# A nanobody against Parvularcula TadD

The starting design was a 125-residue nanobody modelled against the Flp pilus assembly protein TadD from Parvularcula. Residues are numbered sequentially along each chain, rather than by an antibody scheme.

Target: MRLPFLVAAVLSPLVGSASADQSDPALGPLFEALAAPEGNAASVQSQIEDIWYRAPETGVGILFGRAIGAMNDGDTDLALVLIGHVNGLAPSFAEAWVLKGHALSRLGDNGAAALAYDQALSLEPRHYVAIARLGDLAVEAGDKRAGLDRYHDALLLNPHLDAVRERADRLRDETRAQEI

Starting nanobody: QVQLVESGGGSVQAGGSLRLSCAASGYTVTSYLNGWFRQAPGKEREGVAALSSRRGSTYYADSVKGRFTVSLDNAKNTVYLQMNSLKPEDTALYYCAAKDPQHPGGFLIELFDYWGQGTQVTVSA

Backbone model:
Amino acid sequence: MRLPFLVAAVLSPLVGSASADQSDPALGPLFEALAAPEGNAASVQSQIEDIWYRAPETGVGILFGRAIGAMNDGDTDLALVLIGHVNGLAPSFAEAWVLKGHALSRLGDNGAAALAYDQALSLEPRHYVAIARLGDLAVEAGDKRAGLDRYHDALLLNPHLDAVRERADRLRDETRAQEI
Amino acid sequence: QVQLVESGGGSVQAGGSLRLSCAASGYTVTSYLNGWFRQAPGKEREGVAALSSRRGSTYYADSVKGRFTVSLDNAKNTVYLQMNSLKPEDTALYYCAAKDPQHPGGFLIELFDYWGQGTQVTVSA
Repeated sequence: MRLPFLVAAVLSPLVGSASADQSDPALGPLFEALAAPEGNAASVQSQIEDIWYRAPETGVGILFGRAIGAMNDGDTDLALVLIGHVNGLAPSFAEAWVLKGHALSRLGDNGAAALAYDQALSLEPRHYVAIARLGDLAVEAGDKRAGLDRYHDALLLNPHLDAVRERADRLRDETRAQEI
Repeated sequence: QVQLVESGGGSVQAGGSLRLSCAASGYTVTSYLNGWFRQAPGKEREGVAALSSRRGSTYYADSVKGRFTVSLDNAKNTVYLQMNSLKPEDTALYYCAAKDPQHPGGFLIELFDYWGQGTQVTVSA
């Protein structure tokens, strides 16, 4: 299977898993392994994210792949149309709600983006990407404490998010300086 | 800590060439997904090119395919964007970015963790 950069069209289980999307029972052991302080964290994280990207049905996967392509091309309006169809056909597919959050954030509708990320989190509470993005939106809105709380929650799920830790550290320093 | 510093921007006439450089520190360019993005005035920031050394894959926006080439130099820990046959439509602020680790959804701007400050490319008719 050869896709230019977007590999979403190849969403079959790569390791013979019986499930797809965030409902795959393989995620539990993977998150346990991810939380460990040692080991091959990049490989474990890649496996989690591969499972998250598996659409529950082939037709949904094709539409999801096209939505990602539209996002990469900077055609956010087209992406939102395609995401809307994905949400309608597979409302329990958490990753499509995450993509909606990304798209709405690009358009500057941060309130709607937060709602989409929250919808994703109702389906996959362990979605450390969506949690970190909610942190970013909180910081952008001037609520540094809420942002810090979100970054810490993401780091509890995945302690290997070095960029998120760096943002949390910077935010903590800014908050401390302002309270003096 | 990760820093990305772009250089090589400037003004050039249509049909010309530029090479952008992104000097990375705090990470090894072969370990991360490296990308180039651009933003023209009044437009969304868009993906231009990306390179995953780990997966041996590259991405190019349709608008630049065949004209732009992304590459890296591991010894210098630097990522390059070679831009040939430049058009006025290529005028934009160009950013390099990095993502750790590679994400299967490819090269969504929202997933990139580290960003440079940008370098201006201006292509006159």

The nanobody lay across a largely helical surface, mostly through CDR3. Its P101, H103 and P104 covered target residues between A42 and Y53, while L108 rested on target M71 and L99. Binder E110 formed a salt bridge with target R106 and packed against H102 and R133. Binder D113 and Y114 met target A163, and framework residues E44 and G47 hydrogen-bonded to target T76 and N72, respectively.

All structures and binding outcomes here were computed, not measured. Each mutant was built from and compared with the best design so far, called the reference.

## L51A, G106T and E110L

With L51A, G106T and E110L, the binder ended up with far worse predicted binding, and no reliable pose emerged. Binder L51 and G106 had made no consistent contact, whereas leucine at 110 could not keep the salt bridge to target R106. That loss was a plausible cause, though the mutations were not separated.

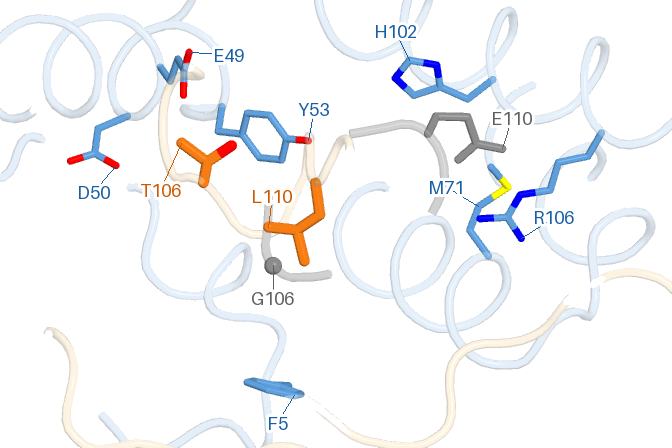
E110L and G106T overlaid on the reference pose near target M71, H102 and R106, with old side chains gray, new ones orange and target residues blue. Each close-up shows one of several predicted models, with close polar atoms joined by dashes; the text follows the consensus of the predictions, so the two can differ.

## E110M and Y114F

Together, E110M and Y114F pushed predicted binding sharply downward, leaving the pose uncertain. Methionine offered length but no charge to target R106 and R133. Phenylalanine removed the hydroxyl from a ring that had packed on target A163 and E166. Either change could have contributed.

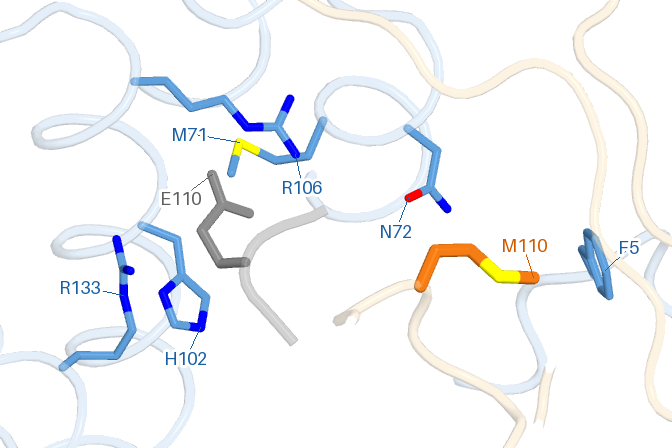
E110M overlaid on the reference pose near target H102, R106 and R133.

## P101T

The binder bearing P101T was predicted to hold the target better than the reference. Proline in CDR3 had packed on target A42 and Q45, while threonine only grazed Q45 and E49. These contacts did not explain the gain, although replacing proline may have let the loop settle differently. This mutant became the reference.

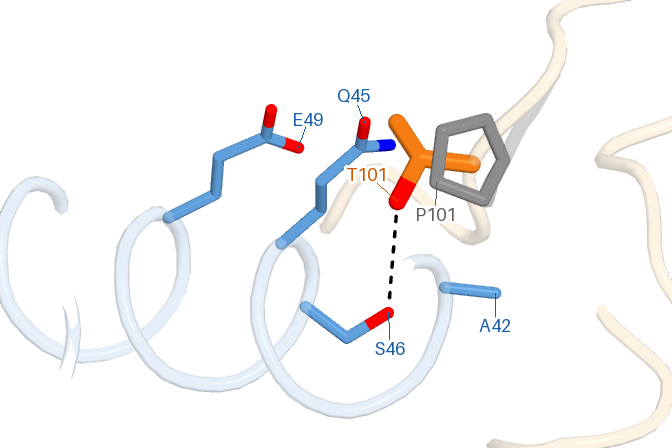
P101T beside target A42, Q45, S46 and E49.

## Y114N

Y114N greatly reduced predicted binding. The tyrosine, at the end of CDR3, had packed on target A163 and E166 and hydrogen-bonded to the A163 backbone. Asparagine kept none of this, probably because it was too short. Binder R54 also lost its packing on target A42.

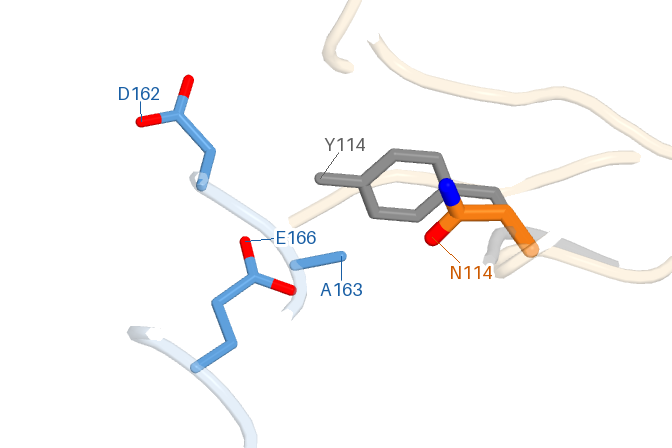
Y114N beside target D162, A163 and E166.

## R55H, P104G and Y114Q

The mutant carrying R55H, P104G and Y114Q performed worse than the reference in the predictions. In CDR2, histidine reduced a salt bridge with target D50 to a hydrogen bond. Glycine 104 exchanged packing on target E49 and Y53 for a backbone hydrogen bond to D50, and glutamine 114 lost the tyrosine's contacts. The new hydrogen bonds apparently did not make up for the losses.

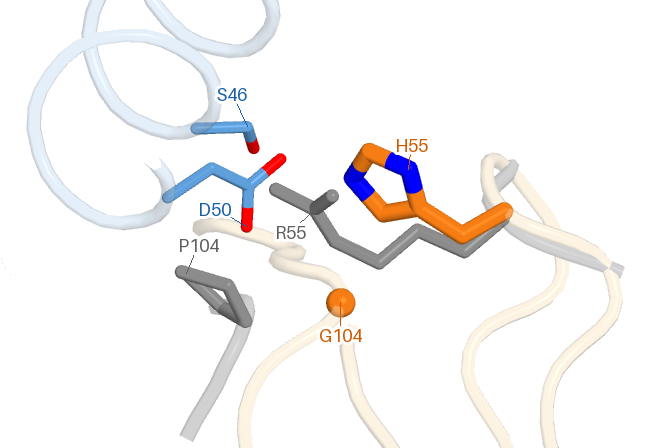
P104G and R55H near target S46 and D50, with the old binder overlaid on the new pose.

## Y59W and E110M

As for Y59W with E110M, predicted binding ended up far worse, with no dependable pose. Y59 in CDR2 had only brushed target N72 and D73. The bulkier tryptophan may have fitted poorly, but the missing charge opposite target R106 was again a suspect.

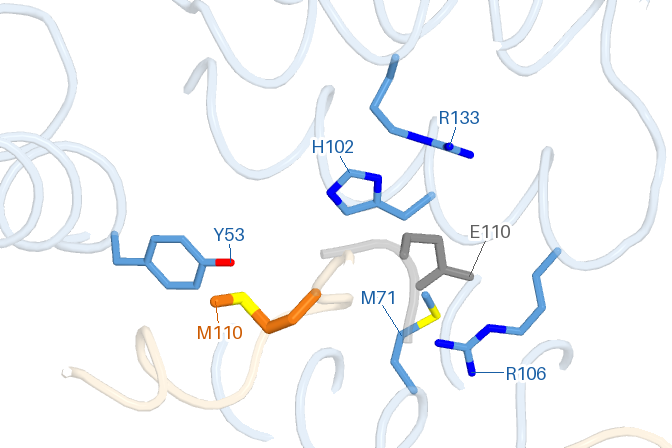
E110M overlaid on the reference pose near target M71, H102, R106 and R133.

## H103N, G106Y and F107M

Combining H103N, G106Y and F107M pushed predicted binding upward. Asparagine 103 gave up the histidine's hydrogen bond and packing with target Y53, barely reaching E49 and D50. Tyrosine 106 now packed on target Y53 and I68, where glycine had only grazed N72. Methionine 107 kept the packing on target N72 and added a backbone hydrogen bond, while framework E44 gained hydrogen bonds to target T76.

An aromatic ring covering a hydrophobic patch was a reasonable explanation, but no mutation was tested alone. All three were carried forward.

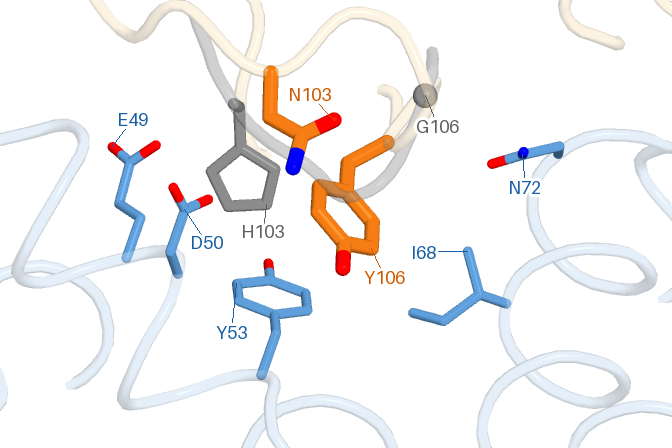
H103N and G106Y among target E49, D50, Y53, I68 and N72.

## T101G and E110M

The binder bearing T101G and E110M was predicted to bind far more weakly than the reference and could not be placed with confidence. Glycine removed the side chain that now packed on target E49, and methionine again removed the partner for target R106. The repeated losses alongside different mutations pointed increasingly to binder position 110.

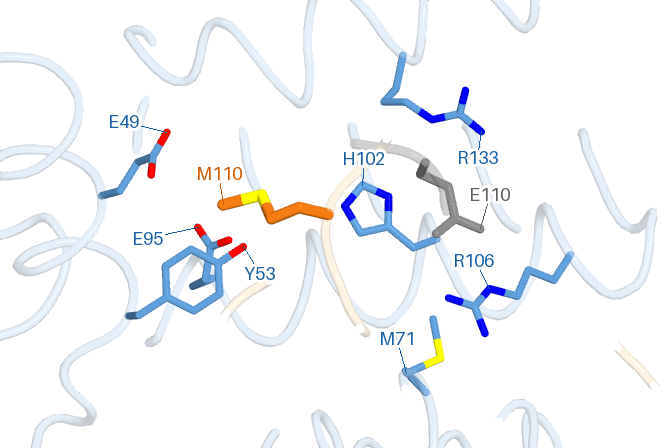
E110M overlaid on the reference pose near target H102, R106 and R133.

## L111S

L111S reduced predicted binding. This CDR3 leucine had only lightly touched target Y53, H102 and V129, and serine made no lasting contact. Nearby, binder D113 lost a salt bridge to target R167, and Y114 lost its hold on target E166. The leucine may therefore have helped support the loop.

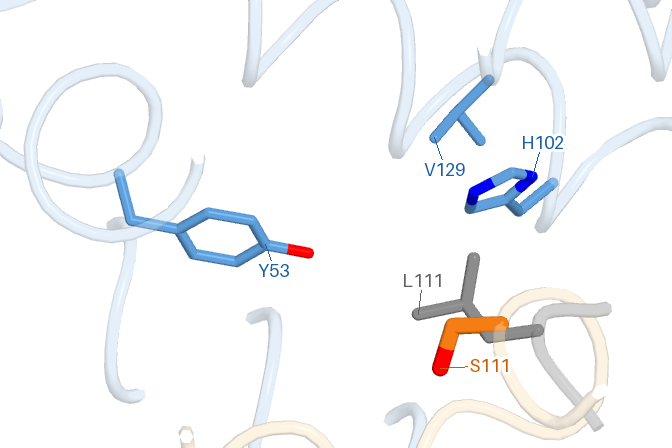
L111S beside target Y53, H102 and V129.

## M107F and L108I

Against the target, the M107F and L108I mutant was computed to perform worse than the reference. Phenylalanine still packed on target N72 but lacked the backbone hydrogen bond. Isoleucine kept target M71, lost L99 and picked up N72 and H102. Binder E44 also lost its bond to the target T76 backbone, suggesting a shift in seating that either mutation might have caused.

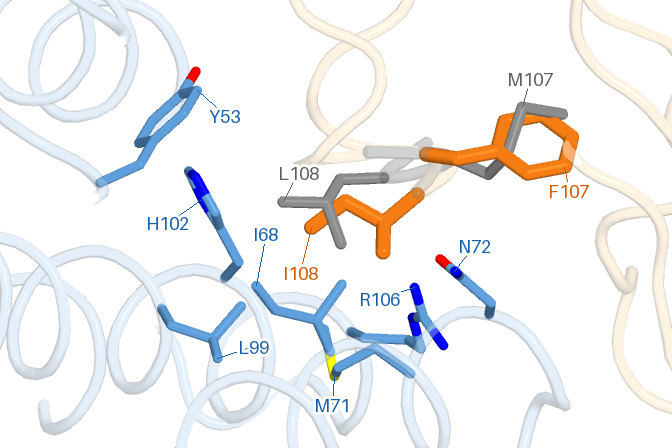
L108I and M107F near target M71, N72, L99 and H102.

## L108G, E110N and Y114N

With L108G, E110N and Y114N, the binder ended up far worse in predicted binding and had no trustworthy pose. The mutations removed hydrophobic bulk over target M71 and L99, the charge facing R106, and the ring against A163 and E166. Y114N had already been costly alone, so the other mutations' shares were unclear.

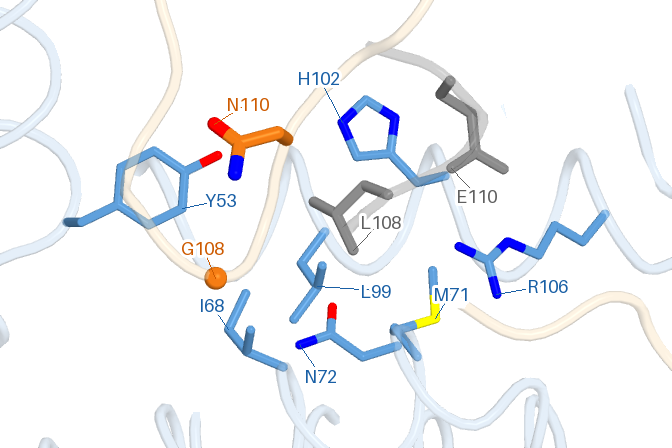
E110N and L108G overlaid on the reference pose near target M71, L99, H102 and R106.

## Y32R, T101P and N103Y

Y32R, T101P and N103Y together moved predicted binding downward. In CDR1, arginine turned a glancing contact with target D162 into a salt bridge, and tyrosine 103 gained packing and a backbone hydrogen bond with target E49. Proline 101, however, lost the threonine's contact with E49. Restoring proline may have outweighed the gains, consistent with the earlier P101T result.

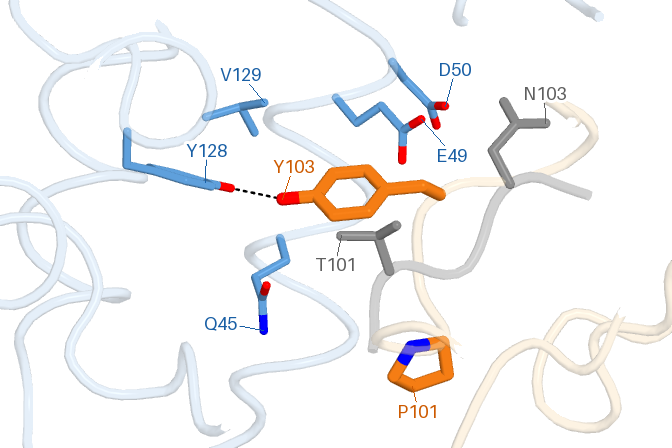
N103Y and T101P near target Q45, E49 and D50.

## D113K

The binder bearing D113K was predicted to hold the target far less well than the reference. Aspartate in CDR3 had packed on target A163 and formed a salt bridge with R167. Lysine found a new partner in target D136 but put positive charge near R133 and R167. Repulsion from these arginines probably dominated.

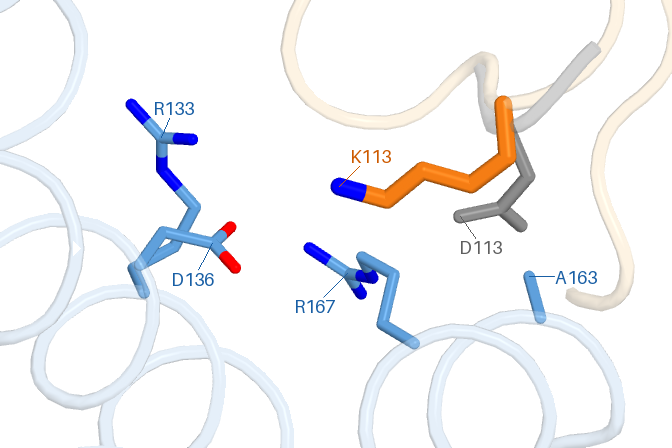
D113K among target R133, D136, A163 and R167.

## M107Y

M107Y sharply reduced predicted binding. Tyrosine scarcely met target N72, losing the methionine's packing and backbone hydrogen bond, and neighboring binder L108 lost contact with target L99. Phenylalanine had also lacked that bond, suggesting that a flexible side chain seated this stretch better than a ring.

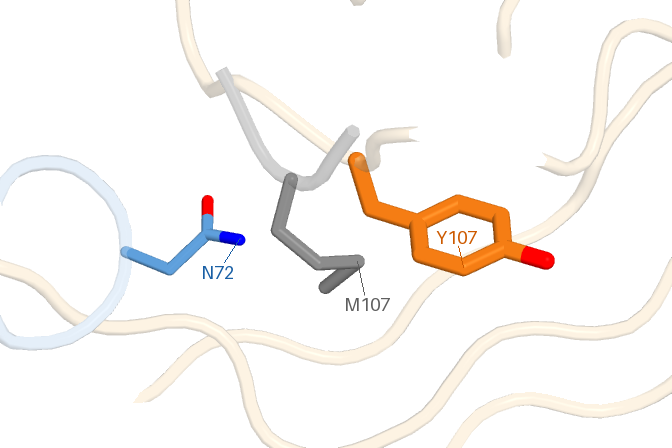
M107Y beside target N72.

## G105R and L108I

The mutant with G105R and L108I outperformed the reference in the predictions. Arginine kept the glycine's backbone hydrogen bond to target N72. Isoleucine retained target M71 and L99 and added Y53 and H102. Elsewhere, binder K99 gained a salt bridge to target E49 and binder Q102 a backbone hydrogen bond to target S46, although D113 lost its bridge to target R167 and Y114 its packing on target E166.

L108I had accompanied a decline when paired with M107F, so it could not be credited alone. Both mutations were kept.

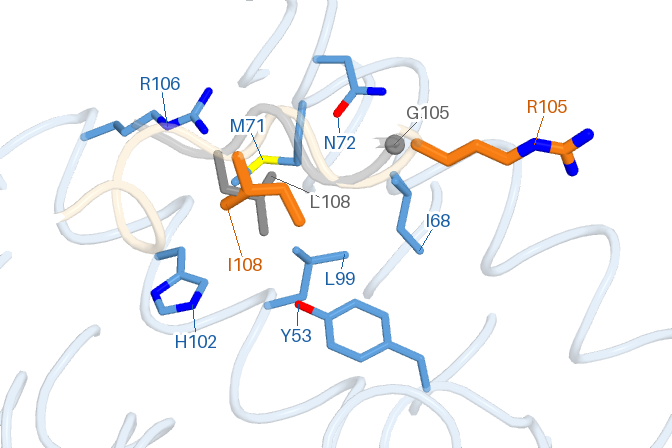
L108I and G105R near target Y53, M71, N72, L99 and H102.

## The resulting design

The G105R and L108I mutant was the best overall, with a confidently modelled interface and far better predicted binding than the start. It also carried P101T, H103N, G106Y and F107M.

Final nanobody: QVQLVESGGGSVQAGGSLRLSCAASGYTVTSYLNGWFRQAPGKEREGVAALSSRRGSTYYADSVKGRFTVSLDNAKNTVYLQMNSLKPEDTALYYCAAKDTQNPRYMIIELFDYWGQGTQVTVSA

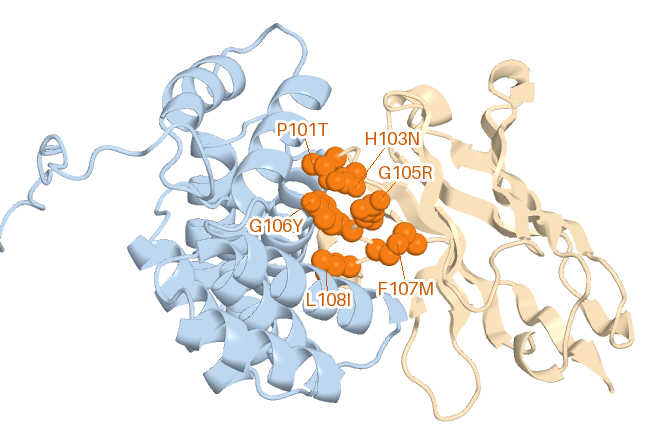
The final complex, with the target pale blue, the binder pale orange and side chains that differ from the start shown as orange spheres.

## What the target wants from a binder

The predictions favored hydrophobic cover of target Y53, I68, M71 and L99, supplied by tyrosine at binder position 106 and leucine or isoleucine at 108. They favored methionine at 107, with the binder backbone hydrogen-bonded to target N72, along with threonine at 101, leucine at 111 and tyrosine at 114.

The preferred charges complemented the surface. Binder R55 and K99 faced target D50 and E49, while binder E110 and D113 lay by the arginine-rich region. Every mutant lacking E110 lost a reliable pose, though that position was never changed alone.

The predictions argued against neutralizing binder position 110, placing lysine at 113, restoring proline at 101, putting tyrosine at 107, or substituting small polar residues at 111 and 114.